# Side-chain changes in a nanobody against a Megamonas repeat protein

The target was a tetratricopeptide repeat-containing protein from Megamonas, possibly a single domain of it. The site was a mostly helical surface with adjoining loops, where leucines and methionines lay among lysines.

Target sequence: MFSFLKNLFGTNNNENSDNENIKKTIDTESLEKEFIQLKEQLSTSNDNNIIEILNKLGEVCTNLNKIDDAISYYEQSLKKQPTLGKASTDLLKLYNIKRKEASLAKDDNLIQFYLEKIDNLMKLNKETMKKSITY

Starting nanobody (VHH): EVQLVESGGGLVQPGGSLTLSCAASGFPVSDNLMAWYRQAPGKKRELVAFINSVGITNYMDSVKGRFTISRDNAKNSVYLQMNSLRAEDTAVYYCAAYIGSPGPPSWGQGTLVTVSS

The predicted pose of the binder on its target:
Amino acid sequence: MFSFLKNLFGTNNNENSDNENIKKTIDTESLEKEFIQLKEQLSTSNDNNIIEILNKLGEVCTNLNKIDDAISYYEQSLKKQPTLGKASTDLLKLYNIKRKEASLAKDDNLIQFYLEKIDNLMKLNKETMKKSITY
Amino acid sequence: EVQLVESGGGLVQPGGSLTLSCAASGFPVSDNLMAWYRQAPGKKRELVAFINSVGITNYMDSVKGRFTISRDNAKNSVYLQMNSLRAEDTAVYYCAAYIGSPGPPSWGQGTLVTVSS
Repeated sequence: MFSFLKNLFGTNNNENSDNENIKKTIDTESLEKEFIQLKEQLSTSNDNNIIEILNKLGEVCTNLNKIDDAISYYEQSLKKQPTLGKASTDLLKLYNIKRKEASLAKDDNLIQFYLEKIDNLMKLNKETMKKSITY
Repeated sequence: EVQLVESGGGLVQPGGSLTLSCAASGFPVSDNLMAWYRQAPGKKRELVAFINSVGITNYMDSVKGRFTISRDNAKNSVYLQMNSLRAEDTAVYYCAAYIGSPGPPSWGQGTLVTVSS
């Protein structure tokens, strides 16, 4: 509620504040354009680049603060190919963000839900790491 | 350029202790899954312990309770404290970082730990 009122009256005569709002709008518009392009690529791609497209969608959604969408794209990526890199690392961070938000809201069911997601990702990571490495 | 440099290996008697260090450059250890692996003569390289981007640690059963993985974000380094060392802990120990795209981790050159009575 206070952030809503602050937005209505928080636009001071400060020129730097106005420039930051314009830059944020442009960054959001650029990210939304990239999201649309990636969704089109995903719908027309074969299996060659699907994982890369899903990971980029996860990143773009994260930057757009669409956390549930970002989680979904990273989960789809890891289902196709369990990896230990950025997709796994970012997904873990997103789960922890959601768990912390649930904790602040004192939502016990949601806290347990994301703790289970974190635990399952840890188990997947451990099993992936235990495999022999032939590099 | 990504670089991992292990140090702290050496010769130690059974029951002794060593601290291994992994100094990283080119990426922040705090944002990435970091691990210690080891390779004994004639064996495959095997996971020992890991620490993830949110600070949660995990250990293989063979080292749980004896080894501790930690990190120091200010020094961009990861550590392996090894206590109650046994002959079967003799191996080259490797730091690994899982950075970026799917694929193999980035490896250090390794540091030799020899546990000998």

Every structure and binding effect described here was predicted by computation, not measured. Numbering is sequential along each chain and follows no antibody scheme. Each variant was built on and compared with the current lead, initially the starting nanobody.

## CDR3 and CDR2 across the site

Predicted engagement of the target waned sharply with Tyr98Asp. The CDR3 tyrosine had rested against target Leu84 and Met129, whereas the aspartate variant could not be placed reliably. A short, charged side chain was probably a poor substitute for a ring covering that greasy patch. Tyr98 stayed.

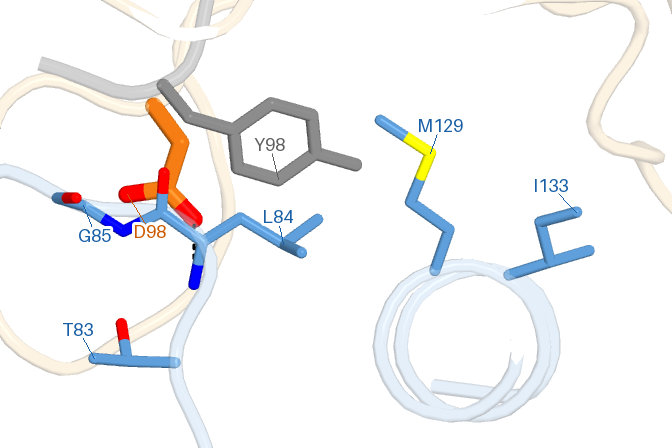
Tyr98Asp, with the old side chain in gray, the new one in orange and target residues, including Leu84 and Met129, in blue. In every panel, a dashed line is a polar contact in that particular model; some don't hold up in repeat predictions, and the text doesn't count them.

So here was the deal with Ser53Tyr in CDR2: it was predicted to bind worse. Serine had touched target Lys93, while tyrosine also reached Leu92 and hydrogen-bonded to Asn96. However, the binder shifted, picking up target Tyr135 and Leu8 while binder Leu33 and Tyr37 lost Met129 and binder Phe50 lost Met122. Accommodating the ring apparently cost more at the methionines than it earned elsewhere, and the change was dropped.

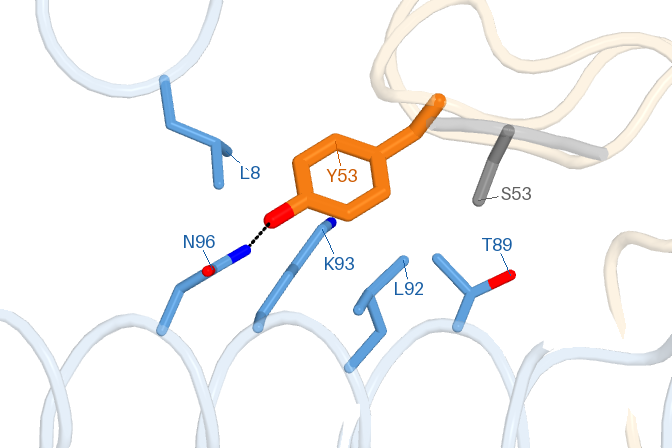
Ser53Tyr with target Leu8, Thr89, Leu92, Lys93 and Asn96.

Computed affinity following Tyr59Glu + Gly100Phe increased over the current lead. In CDR2, position 59 gave up its backbone hydrogen bond to target Lys126, and neighboring binder Asn58 and Met60 lost a bond to Lys126 and packing with Lys130, respectively. In CDR3, Phe100 only grazed target Gly85 and Lys86, but the backbone bond that Gly100 had made with Lys86 passed to binder Ile99. Binder Ser101 also gained hydrogen bonds to target Thr83 and Gly85.

A reseated CDR3 may have mattered more than the new ring's own contacts, although neither change was tested alone. This variant became the current lead.

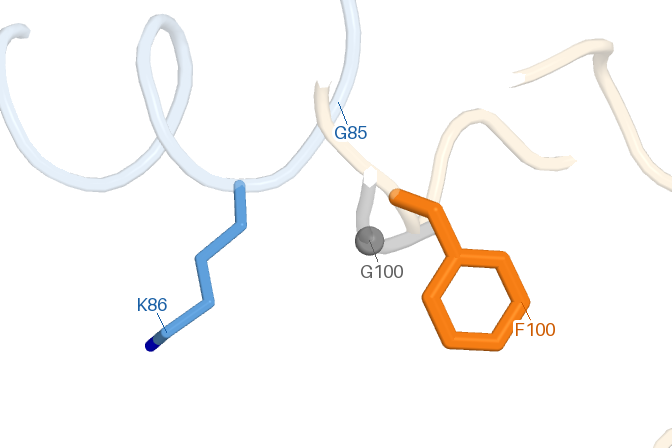
Gly100Phe beside target Gly85 and Lys86.

The model suggested that Phe50Arg left affinity far lower than before. This CDR2 ring had lain across target Met122, Lys126 and Met129, and no dependable pose emerged with arginine. Losing a flat hydrophobic surface and bringing positive charge near a lysine were both plausible causes. Phe50 was retained.

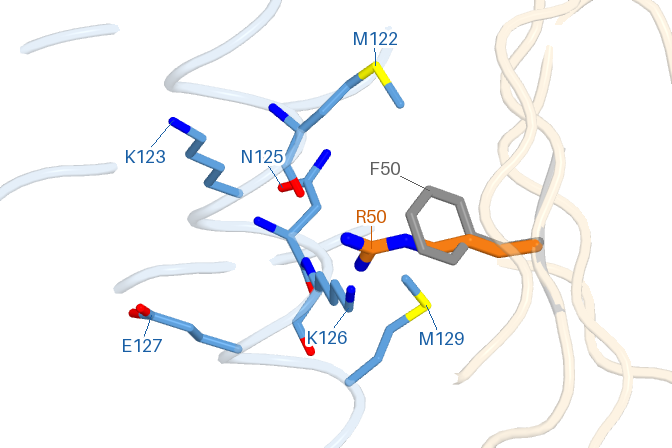
Phe50Arg laid onto the earlier design's pose, near target Met122, Lys126 and Met129.

## CDR2 and CDR1 against the helices

With Ile56Arg in CDR2, the nanobody ranked above the current lead in predicted binding. Isoleucine had contacted only target Met122. Arginine kept that contact, reached Ile118 and formed a salt bridge with Asp119, while binder Leu33 gained target Asn125. Arginine seemed to suit this spot because its long stem could lie along nonpolar residues and deliver the charge to an acid. The change was carried forward.

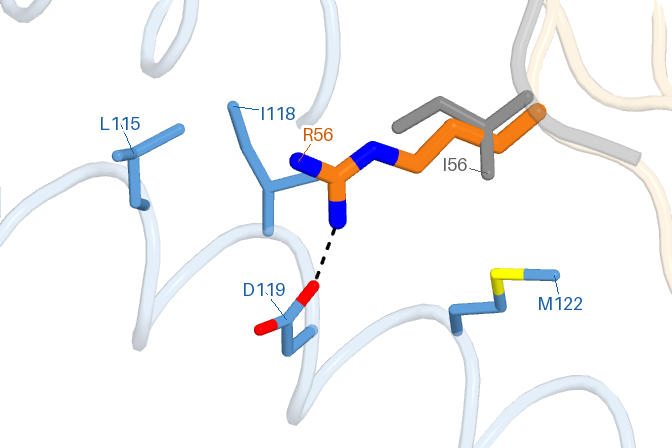
Ile56Arg with target Leu115, Ile118, Asp119 and Met122.

Benchmarked against the current lead, the Asp31Asn variant ranked lower for modelled binding. The CDR1 aspartate had leaned on target Lys93 and formed a salt bridge with it, whereas neutral asparagine offered only a hydrogen bond. New packing between binder Val54 and that lysine apparently did not compensate in this setting, so Asp31 remained.

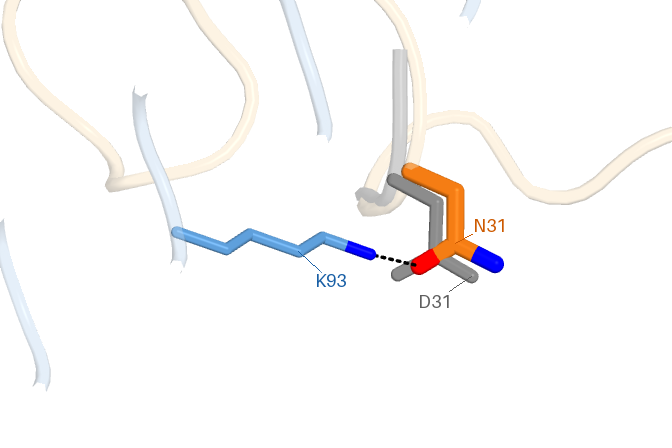
Asp31Asn next to target Lys93.

Predicted engagement waned with Arg56Thr. Threonine still touched target Met122 but lost Ile118 and the Asp119 salt bridge, and binder Leu33 let go of target Asn125. This undid the gains seen with arginine, supporting the idea that reach and charge mattered here. The current lead kept Arg56.

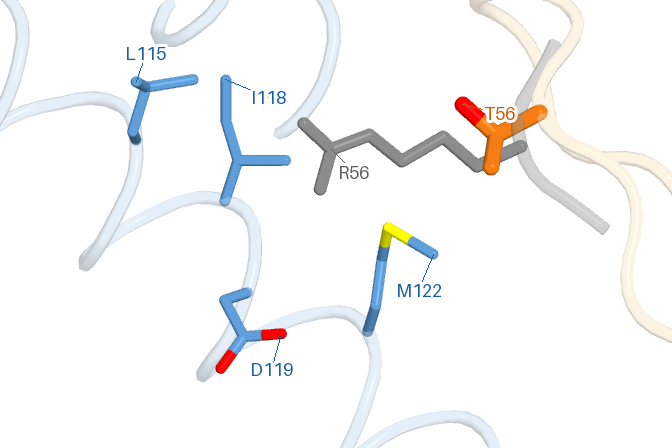
Arg56Thr with target Leu115, Ile118, Asp119 and Met122.

As for Leu33Pro, the variant was expected to bind far worse. The CDR1 leucine had nestled among target Leu84, Asn125 and Met129, and proline yielded no trustworthy complex. Proline has less reach and restricts the backbone, so it may have both uncovered the patch and distorted the loop. It was discarded.

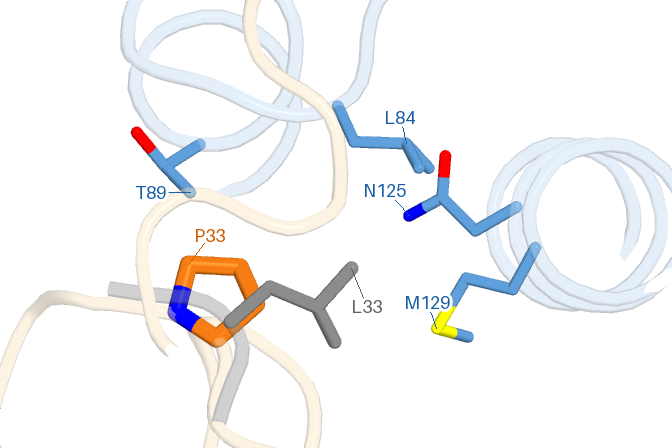
Leu33Pro laid onto the earlier design's pose, with target Leu84, Thr89, Asn125 and Met129.

Following Val54Leu in CDR2, computed affinity increased. Leucine preserved valine's contacts with target Leu92 and Asn96 and extended to Ile118. That extra hydrophobic coverage seemingly outweighed binder Ser53 losing its packing and hydrogen bond with target Thr89. This variant took over as the current lead.

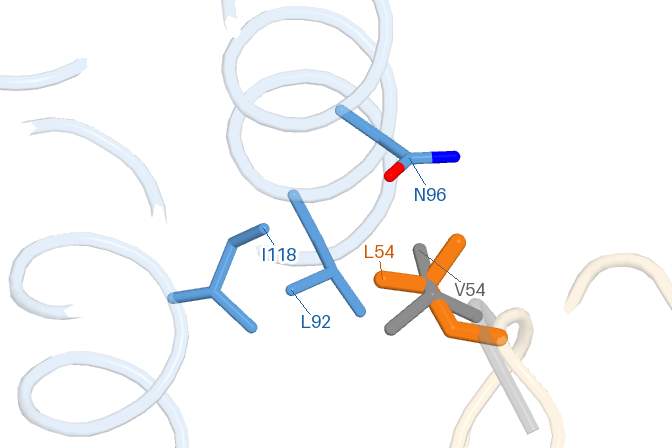
Val54Leu among target Leu92, Asn96 and Ile118.

The model suggested that Asp31Asn, now on the Leu54 background, left affinity about where it was. The salt bridge to target Lys93 gave way to glancing contact with Thr89 and Lys93. The contacts did not explain why the same change had hurt earlier, but the bridge's value appeared to depend on context. Asp31 was kept.

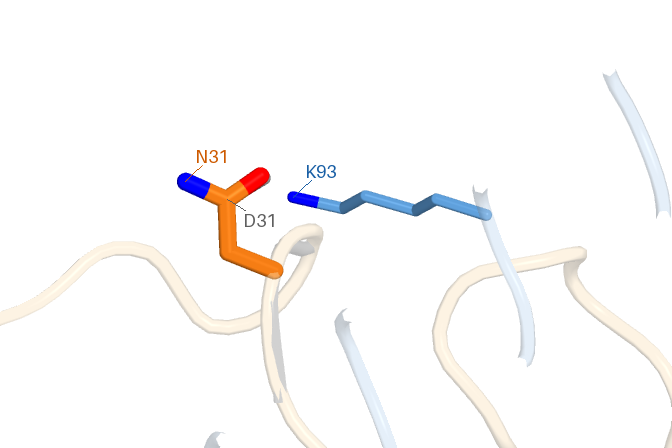
Asp31Asn and target Lys93.

With Pro28Thr, the nanobody ranked alongside the current lead in predicted binding. Neither residue at this CDR1 position made lasting contact with the target, which probably explained the tolerance. The change was not adopted.

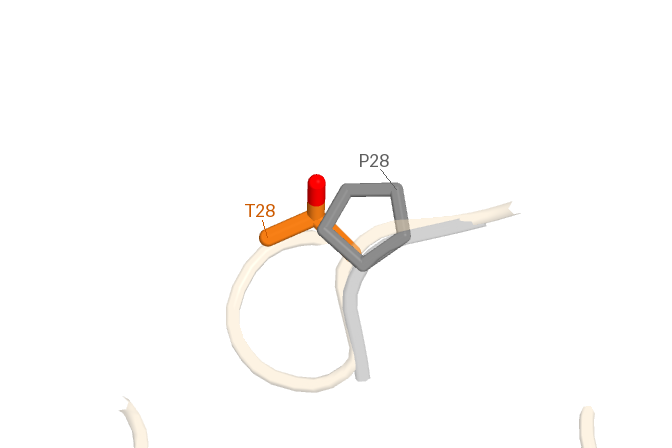
Pro28Thr, with no target residue close enough to be drawn.

## Along the flanks of the CDR loops

Against the current lead, Ala35Leu + Ile99His ranked lower for predicted binding. Ala35 in CDR1 had just brushed target Met129, and Ile99 in CDR3 had paired its backbone with Lys86. The variant adopted a different pose, with binder Leu35 against target Ile36 and the His99 backbone bonded to target Lys39. Either change could have unsettled the original fit, and neither was kept.

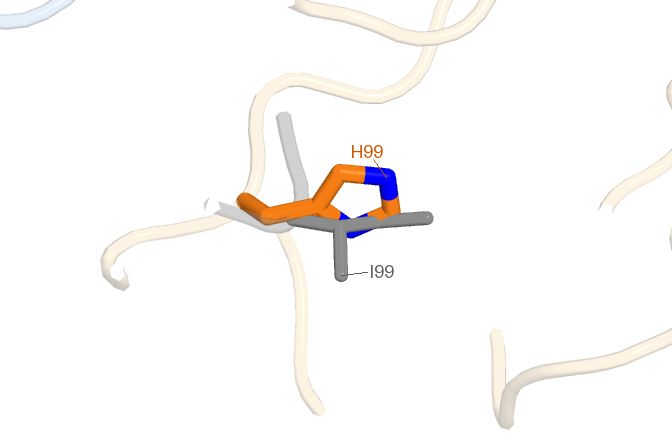
Ile99His, with the old binder laid onto the new pose and no target residue near enough to be drawn.

Modelled engagement fell steeply with Leu54Ile + Asn58Arg, both in CDR2. Position 54 lost target Leu92, Asn96 and Ile118 without finding a steady replacement. Binder Asn58 had only skimmed target Met122 and Lys126. In the variant's different pose, Arg58 formed a salt bridge with target Asp108, hydrogen-bonded to Asn109 and lay against Gln112. Those attractive contacts thus came at the price of the original arrangement. The two changes could not be judged separately, and both were dropped.

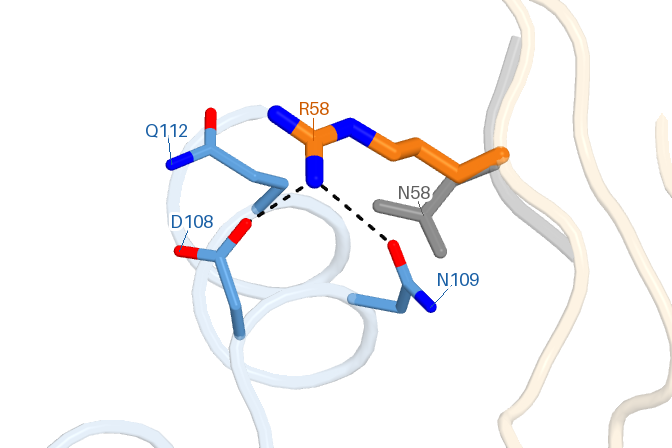
Asn58Arg, with the old binder laid onto the new pose, beside target Asp108, Asn109 and Gln112.

The deal with Ile99Asn was that it bound worse in the prediction. Position 99 lost its backbone hydrogen bond to target Lys86, and binder Ser101 lost bonds to target Asn55, Thr83 and Gly85. Since asparagine has the same backbone groups, the isoleucine side chain presumably helped indirectly, by holding CDR3 in shape. Ile99 stayed.

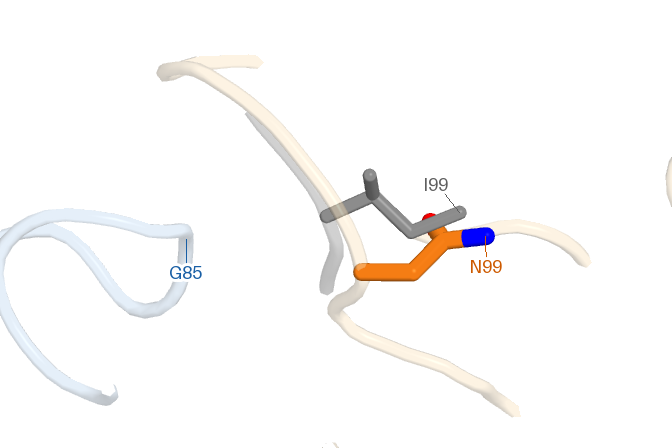
Ile99Asn near target Gly85.

Computed affinity was roughly maintained following Thr57Ile. Both side chains at this CDR2 position made only marginal contact with target Met122, so the added hydrophobicity seemed to have little to work against. The current lead was unchanged.

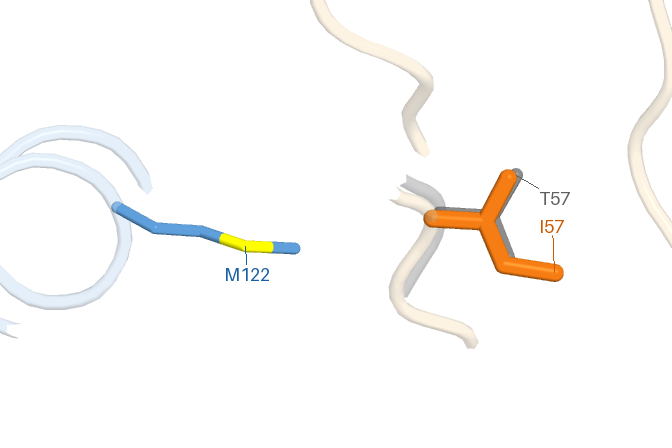
Thr57Ile beside target Met122.

The model suggested that Leu33Tyr + Phe100Tyr left affinity far lower than before. In CDR1, Tyr33 retained target Leu84, Asn125 and Met129, added Ser88 and Thr89, and hydrogen-bonded to Asn125. In CDR3, Tyr100 lost even the faint contact with target Gly85 and Lys86. Binder Leu54 also came away from target Ile118, and the backbone bonds from binder Ile99 to Lys86 and Ser101 to Asn55 disappeared. Extra bulk at 33 may have pried the other loops loose, though Tyr100 could have contributed too. Neither was carried forward.

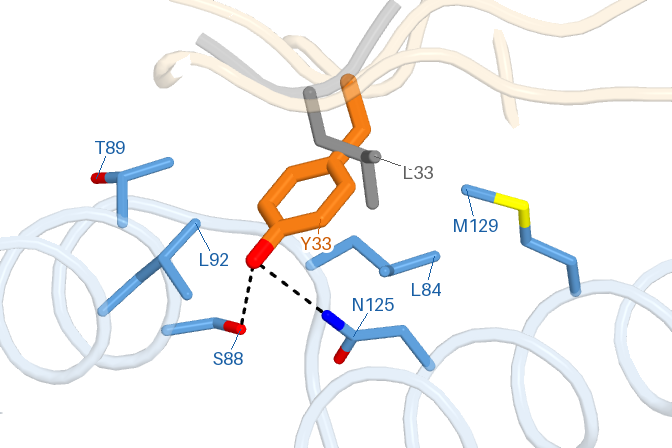
Leu33Tyr with target Leu84, Ser88, Thr89, Leu92, Asn125 and Met129.

## The interface as a whole

The best design combined Val54Leu + Ile56Arg + Tyr59Glu + Gly100Phe. It ranked far above the start in predicted binding, and its interface was modelled with confidence.

Its sequence: EVQLVESGGGLVQPGGSLTLSCAASGFPVSDNLMAWYRQAPGKKRELVAFINSLGRTNEMDSVKGRFTISRDNAKNSVYLQMNSLRAEDTAVYYCAAYIFSPGPPSWGQGTLVTVSS

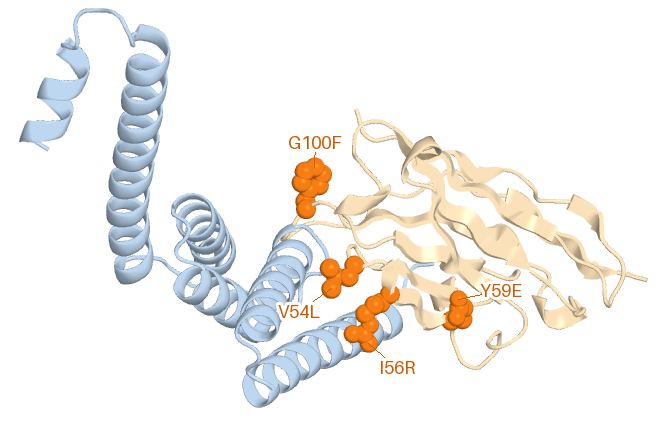
The whole final complex, with the target pale blue, the binder pale orange and the side chains that differ from the start as orange spheres.

The predictions favored a hydrophobic center, with binder Leu33, Phe50 and Tyr98 covering target Leu84, Met122 and Met129, supported by framework Leu47. Beside it, they favored reach: leucine at binder position 54 to span target Leu92 and Ile118, and a long, positive side chain at 56 to meet target Asp119. In CDR3, they favored isoleucine at 99, with its backbone and Ser101 hydrogen-bonded along target Thr83 to Ala87. An acid at binder position 31, facing target Lys93, helped in only one of two backgrounds, while positions 28 and 57 tolerated the changes tried.

They argued against charge or proline in the hydrophobic center, a bulky ring at binder position 53, and small polar residues at 56 or 99. They also disfavored variants that gained local contacts while pulling the binder off the target's methionines or breaking the CDR3 hydrogen bonds.